# Fitting a nanobody to ribosomal protein uL6

This site on large ribosomal subunit protein uL6, from an Omnitrophica bacterium, posed a mixed chemical problem. Hydrophobic helical side chains lay beside strands and charged loops, so a binder had to cover nonpolar surface without leaving buried polar groups unpaired.

Target sequence: MSRIAKTPVVLPKDVKVNFDKVKINVEGPKGKLSMVLPADIALEHKGDQLFVNRLCDTKQARSNHGTTKRLIVNMCAGVSTGHRRDLEIQGVGFRAAVQGNKLVMNLGFSHPVEYEVPKEVKVVSAKPTEISIEGMDKALVGLVAAKIRGFKPPEPYKGKGIRYAGEVVKRKQGKQVTK

Starting nanobody: EVQLLESGGGLVQPGGSLRLSCAASGFLSDKDALSWVRQAPGKGPEWVSGILLVSVIVYYADSVQGRFTISRDNSKNTLYLQMNSLRAEDTAVYYCARSSLGSKSGFRDGNYFDSRGQGTLVTVSS

A model of the two together, with the target as the first chain:
Amino acid sequence: MSRIAKTPVVLPKDVKVNFDKVKINVEGPKGKLSMVLPADIALEHKGDQLFVNRLCDTKQARSNHGTTKRLIVNMCAGVSTGHRRDLEIQGVGFRAAVQGNKLVMNLGFSHPVEYEVPKEVKVVSAKPTEISIEGMDKALVGLVAAKIRGFKPPEPYKGKGIRYAGEVVKRKQGKQVTK
Amino acid sequence: EVQLLESGGGLVQPGGSLRLSCAASGFLSDKDALSWVRQAPGKGPEWVSGILLVSVIVYYADSVQGRFTISRDNSKNTLYLQMNSLRAEDTAVYYCARSSLGSKSGFRDGNYFDSRGQGTLVTVSS
């Protein structure tokens, strides 16, 4: 083992990897993901561990090393258990429903907002005021969640709109900040 | 504004290979996807393959899975499509397309993109 190798990626037992010098494929119960590897990174598979090694000591190689390790961890988690972001809707009459591959929301506009969800993520609404986004690609789940929130971000006075679960909504001071 | 220029099309026999290139100029955001979209004569556009810039995860349509490989040269802002085991049904004009992931449709929609090039013709015939 190289002395410059750090903590390896511990592969979940339901995840298989296949790689060469230019790409890695990761497969698990939820599906498959593929990624292009930087030229200055090499992988080494030993048992249930995957070592991410840099081939030189440049600033670019050090940055690629950390980024690649993080991406592979996210890919393994994605194909194994999946990634999830939860959103909450605040406001009287504001609600969401899923119709096939489409999210339909009433957010106080003159017409409902309709958003066609990418195939690679699943959107569910267990309650009219809750939206969950799930998928294997962590970055895509995050971007879809941000897009949905962006249709009606929380306003600064009453906090009406779509927020991430647990998001702290800053309200303006010096106005009616109490009920 | 992003400008996209495809090249590498041509005539090839069934079972053959061809590599398409797409030179991108202008600004690309981490929230963009770059894709290959094809349109056969008399048919609608079909999304073929794409790469998300933030994650570098690659995706393929079922019709090309295992035969086509998308890649990108980060230093040259160039997207590639390596096409192997070509079939007559792969004959089409191939377009390089850029989509914002914050758009109304998903990035796998061949009819939806913010920018695309003029296309390059691929003909698979004996």

Residues are numbered sequentially along each chain, not by an antibody convention. All structures were modelled, and every binding outcome is a prediction drawn from them rather than a measurement.

## Step 1: V58E

The V58E variant's predicted affinity sank below that of the starting design. In CDR2, V58 packed against target S34 and paired with its backbone. E58 kept both interactions and added a salt bridge to target K23, packing against M35 and a hydrogen bond to the V36 backbone. Desolvating the carboxylate may have cost more than these repaid, and valine stayed.

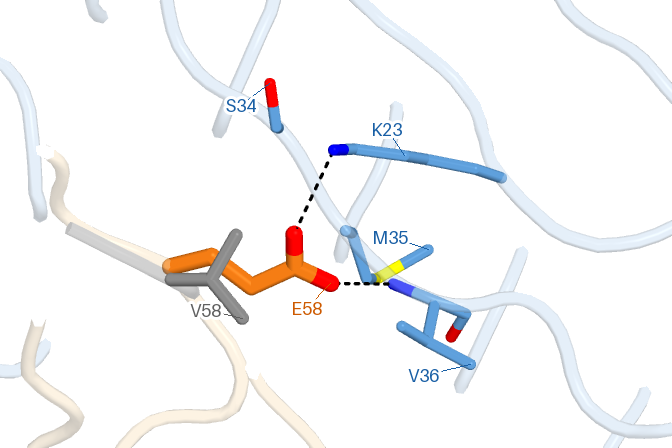
V58E, with the old side chain gray, the new one orange and target K23, S34, M35 and V36 blue. Throughout, dashed lines are the polar contacts of just the one model drawn; the text counts only contacts that most of the models share.

## Step 2: F107Y

According to the structural model, F107Y increased binding. This CDR3 ring still lay against target E120, but its new hydroxyl also hydrogen-bonded to that residue, a plausible source of the gain. Binder V54 also reached target L143. The substitution was kept.

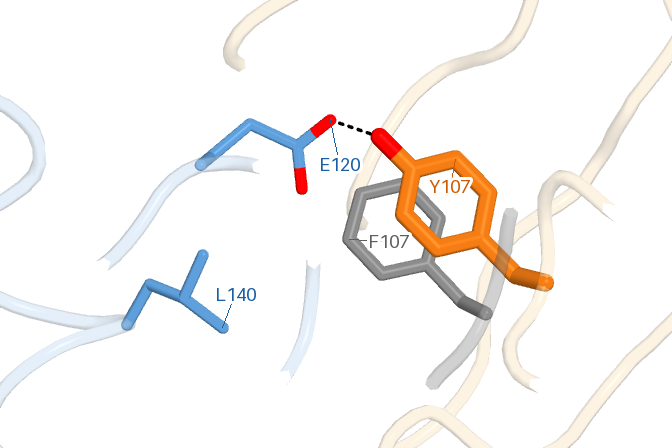
F107Y beside target E120 and L140.

## Step 3: A33Y

The A33Y variant lost predicted affinity and was set aside. Neither residue at this CDR1 position held a stable contact with the target, while binder V54 lost its packing against target A139 and L143. The larger ring may have disturbed the neighboring loop in this setting.

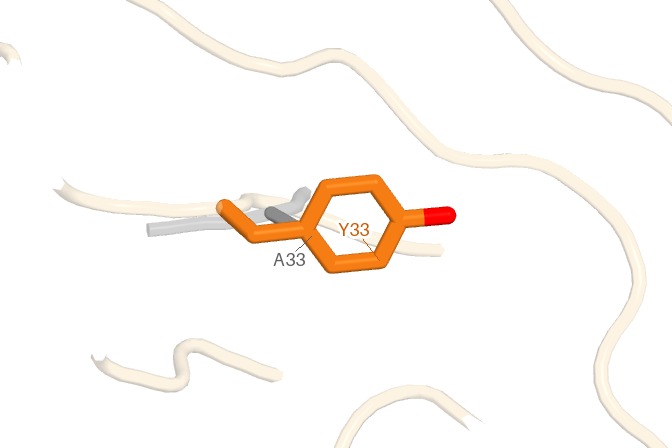
A33Y, with no target residue near enough to draw.

## Step 4: A33Y+L52P+V58T

Grafting A33Y+L52P+V58T onto the best design so far improved its modelled grip, and all three were carried forward. The pose shifted, and Y33 now packed against target E120 and hydrogen-bonded to it. In CDR2, P52 retained leucine's contact with target L140. T58 kept the backbone pairing with target S34, trading valine's packing for a hydrogen bond to that backbone.

Elsewhere, binder T69 bonded to target K23 and binder L101 met target P118, while binder Y107 and R108 released E120. No substitution earned the credit alone, but the value of Y33 appeared to depend on its neighbors.

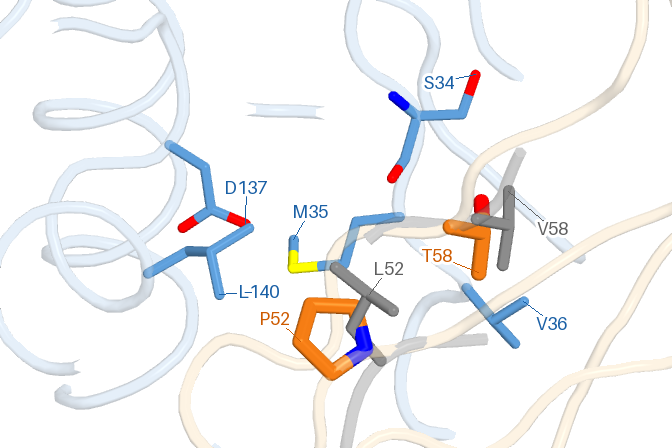
V58T and L52P near target S34, M35, V36, D137 and L140.

## Step 5: V54M

V54M seemed to diminish affinity in the model and was dropped. In CDR2, valine had touched both A139 and L143 on a target helix, whereas methionine reached only L143. A compact, β-branched side chain probably suited this surface better than a long, flexible one.

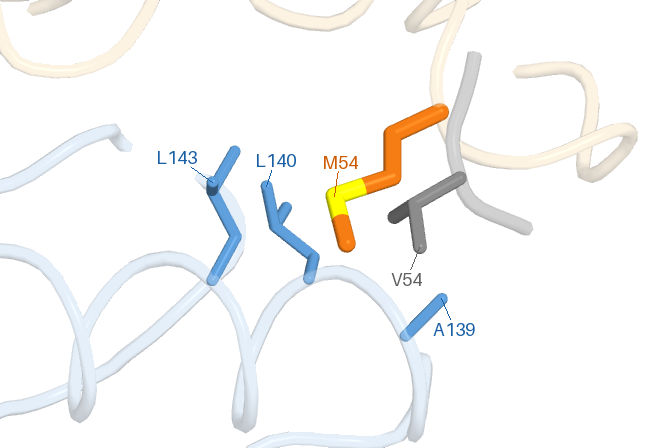
V54M facing target A139, L140 and L143.

## Step 6: S55I+I57F+R108E

The S55I+I57F+R108E variant's predicted affinity fell far below that of the best design so far. In CDR2, S55 had hydrogen-bonded to target D137, and I57 had nestled against target L33, M75 and D137. In CDR3, R108 had only grazed target E114. The variant could not be placed reliably and was discarded; the lost hydroxyl, added bulk or reversed charge could each have contributed.

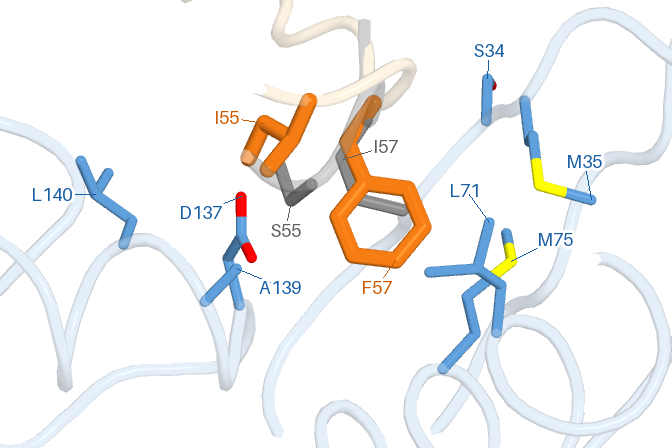
I57F and S55I with target M35, L71, M75, D137 and nearby residues.

## Step 7: Y33R+S55Y+I57T

According to the model, Y33R+S55Y+I57T greatly decreased binding, and it too was discarded. It replaced the binder's hydrogen-bonding partners for target E120 and D137, and made the hydrophobic residue facing target L33 and M75 smaller and more polar. No dependable pose emerged to separate these effects.

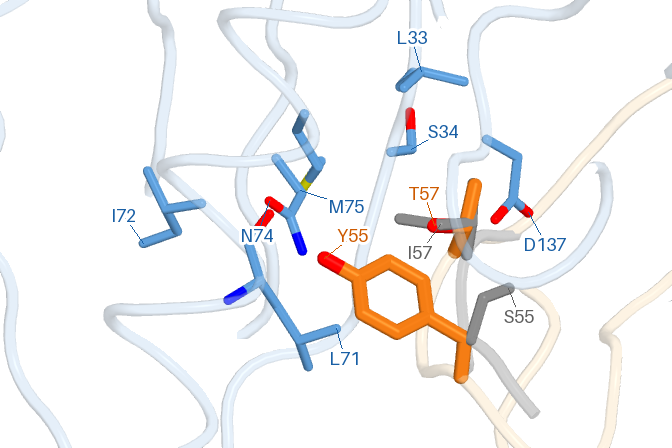
I57T and S55Y laid onto the earlier design's pose, near target L33, L71, M75 and D137.

## Step 8: Y107S

The Y107S variant roughly kept its predicted affinity. Since the pose shift, Y107 had bonded to target E114 only through the backbone, and S107 made no lasting contact. The ring therefore seemed dispensable in this pose, though tyrosine was retained.

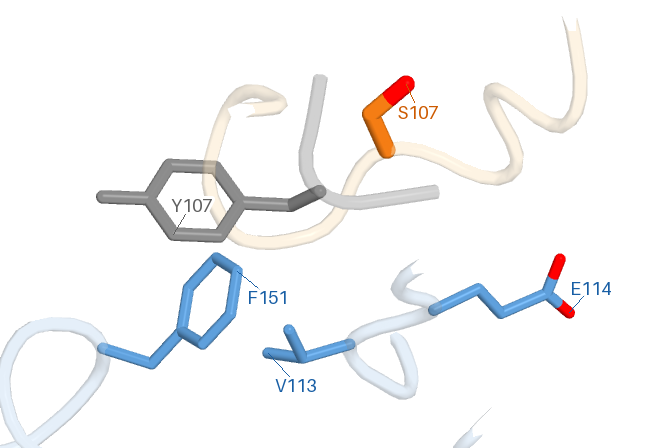
Y107S near target V113, E114 and F151.

## Step 9: V56I+L101H+N111P

Adding V56I+L101H+N111P loosened the modelled grip, so none was kept. CDR2 residue 56 moved from target M35 to L71. In CDR3, H101 preserved leucine's contact with target P118 but lost L143, and P111 gave up a faint contact with target E116. Polar histidine may have covered the hydrophobic patch less well, although its effect was not isolated.

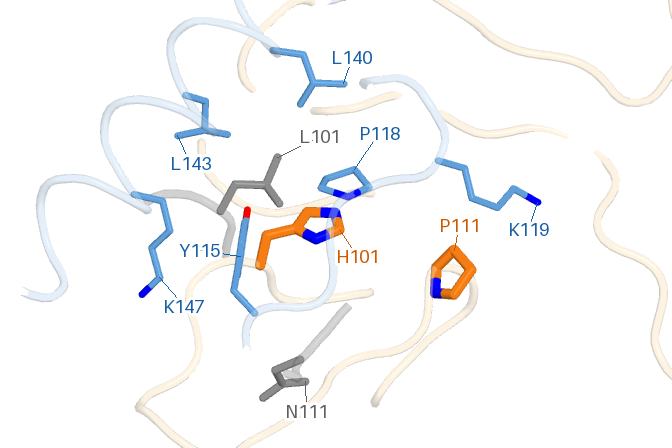
L101H and N111P near target Y115, P118, L143 and K147.

## Step 10: V54I+S100T+S103T

V54I+S100T+S103T seemed to leave computed affinity intact and was not adopted. I54 added target L140 to valine's contacts, but binder P52 lost it. In CDR3, residue 100 stayed unengaged, and T103 exchanged a backbone hydrogen bond to target K147 for glancing contacts with Y115 and K147. Binder Y107 gained target P118 and E120, and binder R108 gained K119, without evident net benefit.

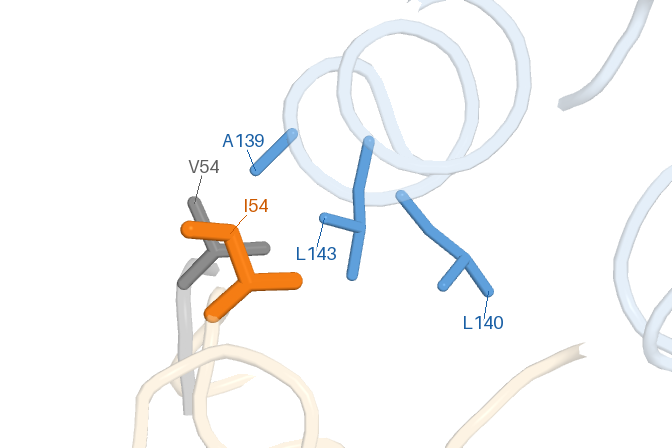
V54I against target A139, L140 and L143.

## Step 11: S55W

The S55W variant's expected affinity sank far below that of the best design so far. Serine had hydrogen-bonded to target D137; with tryptophan, no reliable pose remained. This single substitution suggested that the position needed a small polar side chain, consistent with the losses in variants carrying isoleucine or tyrosine there. Serine stayed.

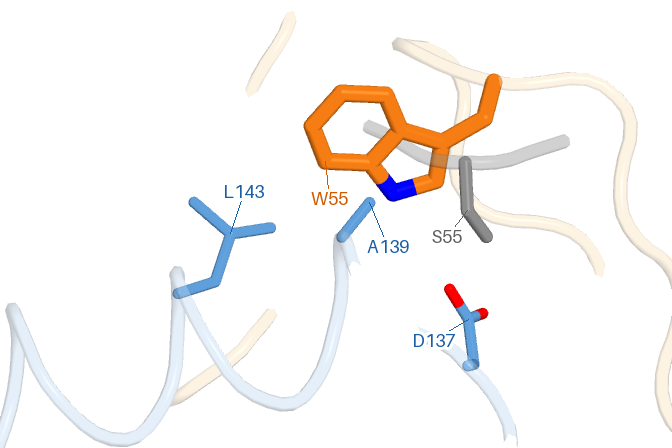
S55W with target D137, A139 and L143.

## Step 12: Y33R+V54P+K104P

In the structural model, Y33R+V54P+K104P sharply decreased binding and was rejected. The pose shifted, and R33 formed a salt bridge with target E120 in place of tyrosine's packing and hydrogen bond. P54 held target L143 but lost A139, while P104 in CDR3 lost lysine's marginal contact with target K147. The prolines may have distorted their loops, but the causes could not be separated.

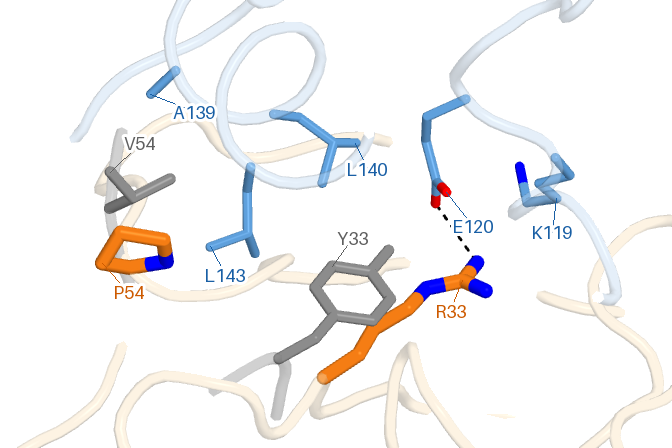
V54P and Y33R near target K119, E120, A139, L140 and L143.

## Step 13: V54I+K104R+N111G

The V54I+K104R+N111G variant kept about the same predicted affinity and was not carried forward. Here I54 touched target A139 but not L143. Binder residue 104 swapped a slight contact with target K147 for one with E116, which G111 no longer brushed. Both CDR3 positions appeared peripheral.

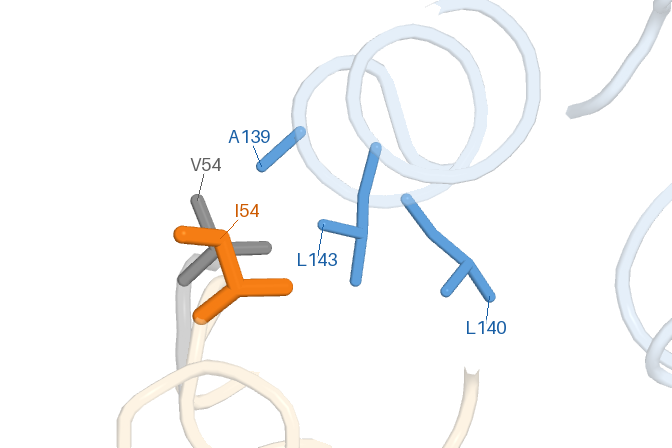
V54I beside target A139, L140 and L143.

## Step 14: K31G+V54I+S103T

Grafting K31G+V54I+S103T onto the best design so far, still that of step 4, improved its predicted grip. G31 in CDR1 only skimmed target L143, as lysine had. I54 spanned target A139, L140 and L143, and T103 traded the backbone bond to target K147 for a light touch on E116. Binder S71 also gained packing against target V36. Step 10 had shown the same I54 contacts without a gain, so they were an incomplete explanation. All three substitutions were kept.

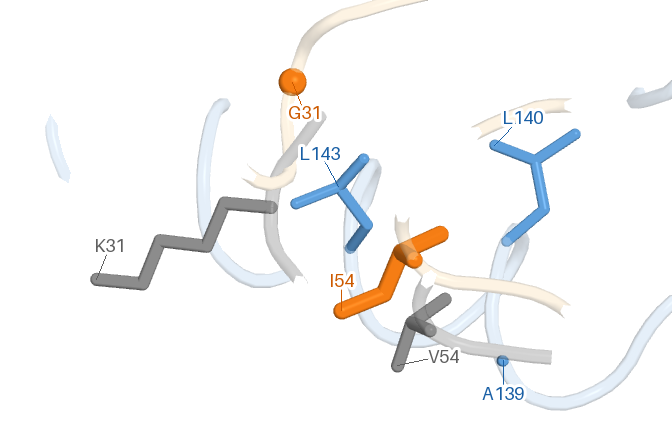
V54I and K31G near target A139, L140 and L143.

## Step 15: S100T

S100T seemed to enhance modelled affinity and was retained. Neither side chain steadily engaged the target, so contacts did not explain the gain. This design differed from the neutral variant of step 10 only by K31G, which implied that the glycine helped in this background.

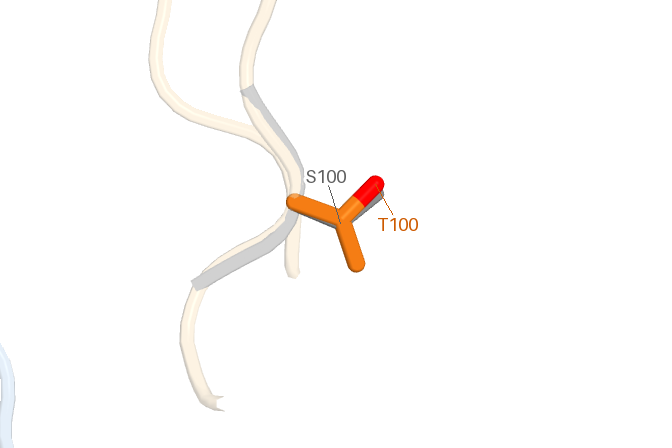
S100T, with no target residue close enough to show.

## Step 16: Y112D

The Y112D variant's predicted affinity rose above that of the best design so far, and the substitution was kept. This CDR3 position had no persistent target contact before or after. An indirect effect on loop shape or charge was possible but unproven.

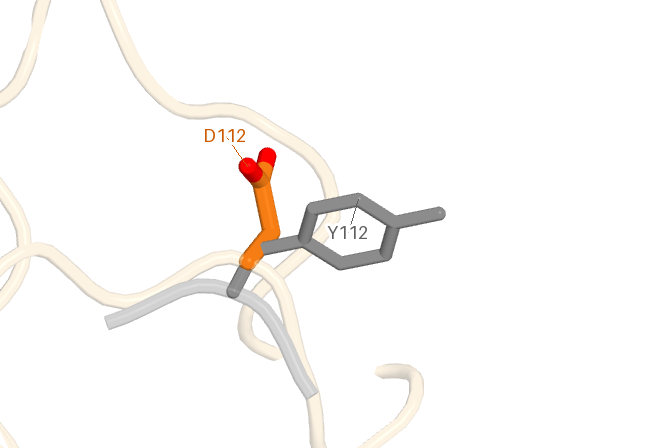
Y112D, with no target residue within drawing distance.

## The resulting design

The best design overall carried K31G+A33Y+L52P+V54I+V58T+S100T+S103T+F107Y+Y112D. It was predicted to bind far better than the starting nanobody, with a confidently modelled interface.

Final sequence: EVQLLESGGGLVQPGGSLRLSCAASGFLSDGDYLSWVRQAPGKGPEWVSGIPLISVITYYADSVQGRFTISRDNSKNTLYLQMNSLRAEDTAVYYCARSTLGTKSGYRDGNDFDSRGQGTLVTVSS

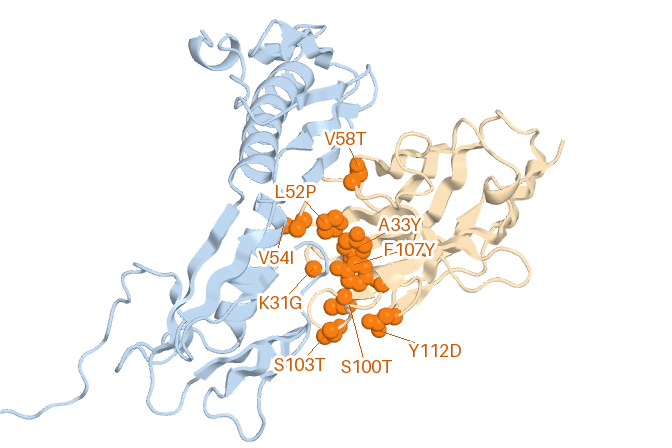
The final complex, with the target pale blue, the binder pale orange and side chains that differ from the start as orange spheres.

## What this target wants from a binder

The predictions favored a closely fitted CDR2. Binder P52 and a β-branched residue at 54 covered the target helix bearing A139, L140 and L143, while aliphatic V56 and I57 covered target L33, M35, L71 and M75. Hydroxyl-bearing residues supplied the polar fit: binder S55 and Y59 bonded to target D137, and T58 paired with the backbone of target S34. Framework F68 and T69 bonded to target K23.

Target E120 formed another center, surrounded in the final model by binder Y33, Y59 and Y107 and salt-bridged to R108. Nearby, binder L101 packed against target P118, and binder G102 and S105 bonded to target E116.

The predictions disfavored bulk at binder position 55 most clearly, along with methionine at 54, glutamate at 58 and Y33 introduced without its accompanying CDR2 substitutions. New salt bridges did not ensure a gain. The favored designs kept serine at 55, compact hydrophobic side chains against the helices and tyrosines around target E120.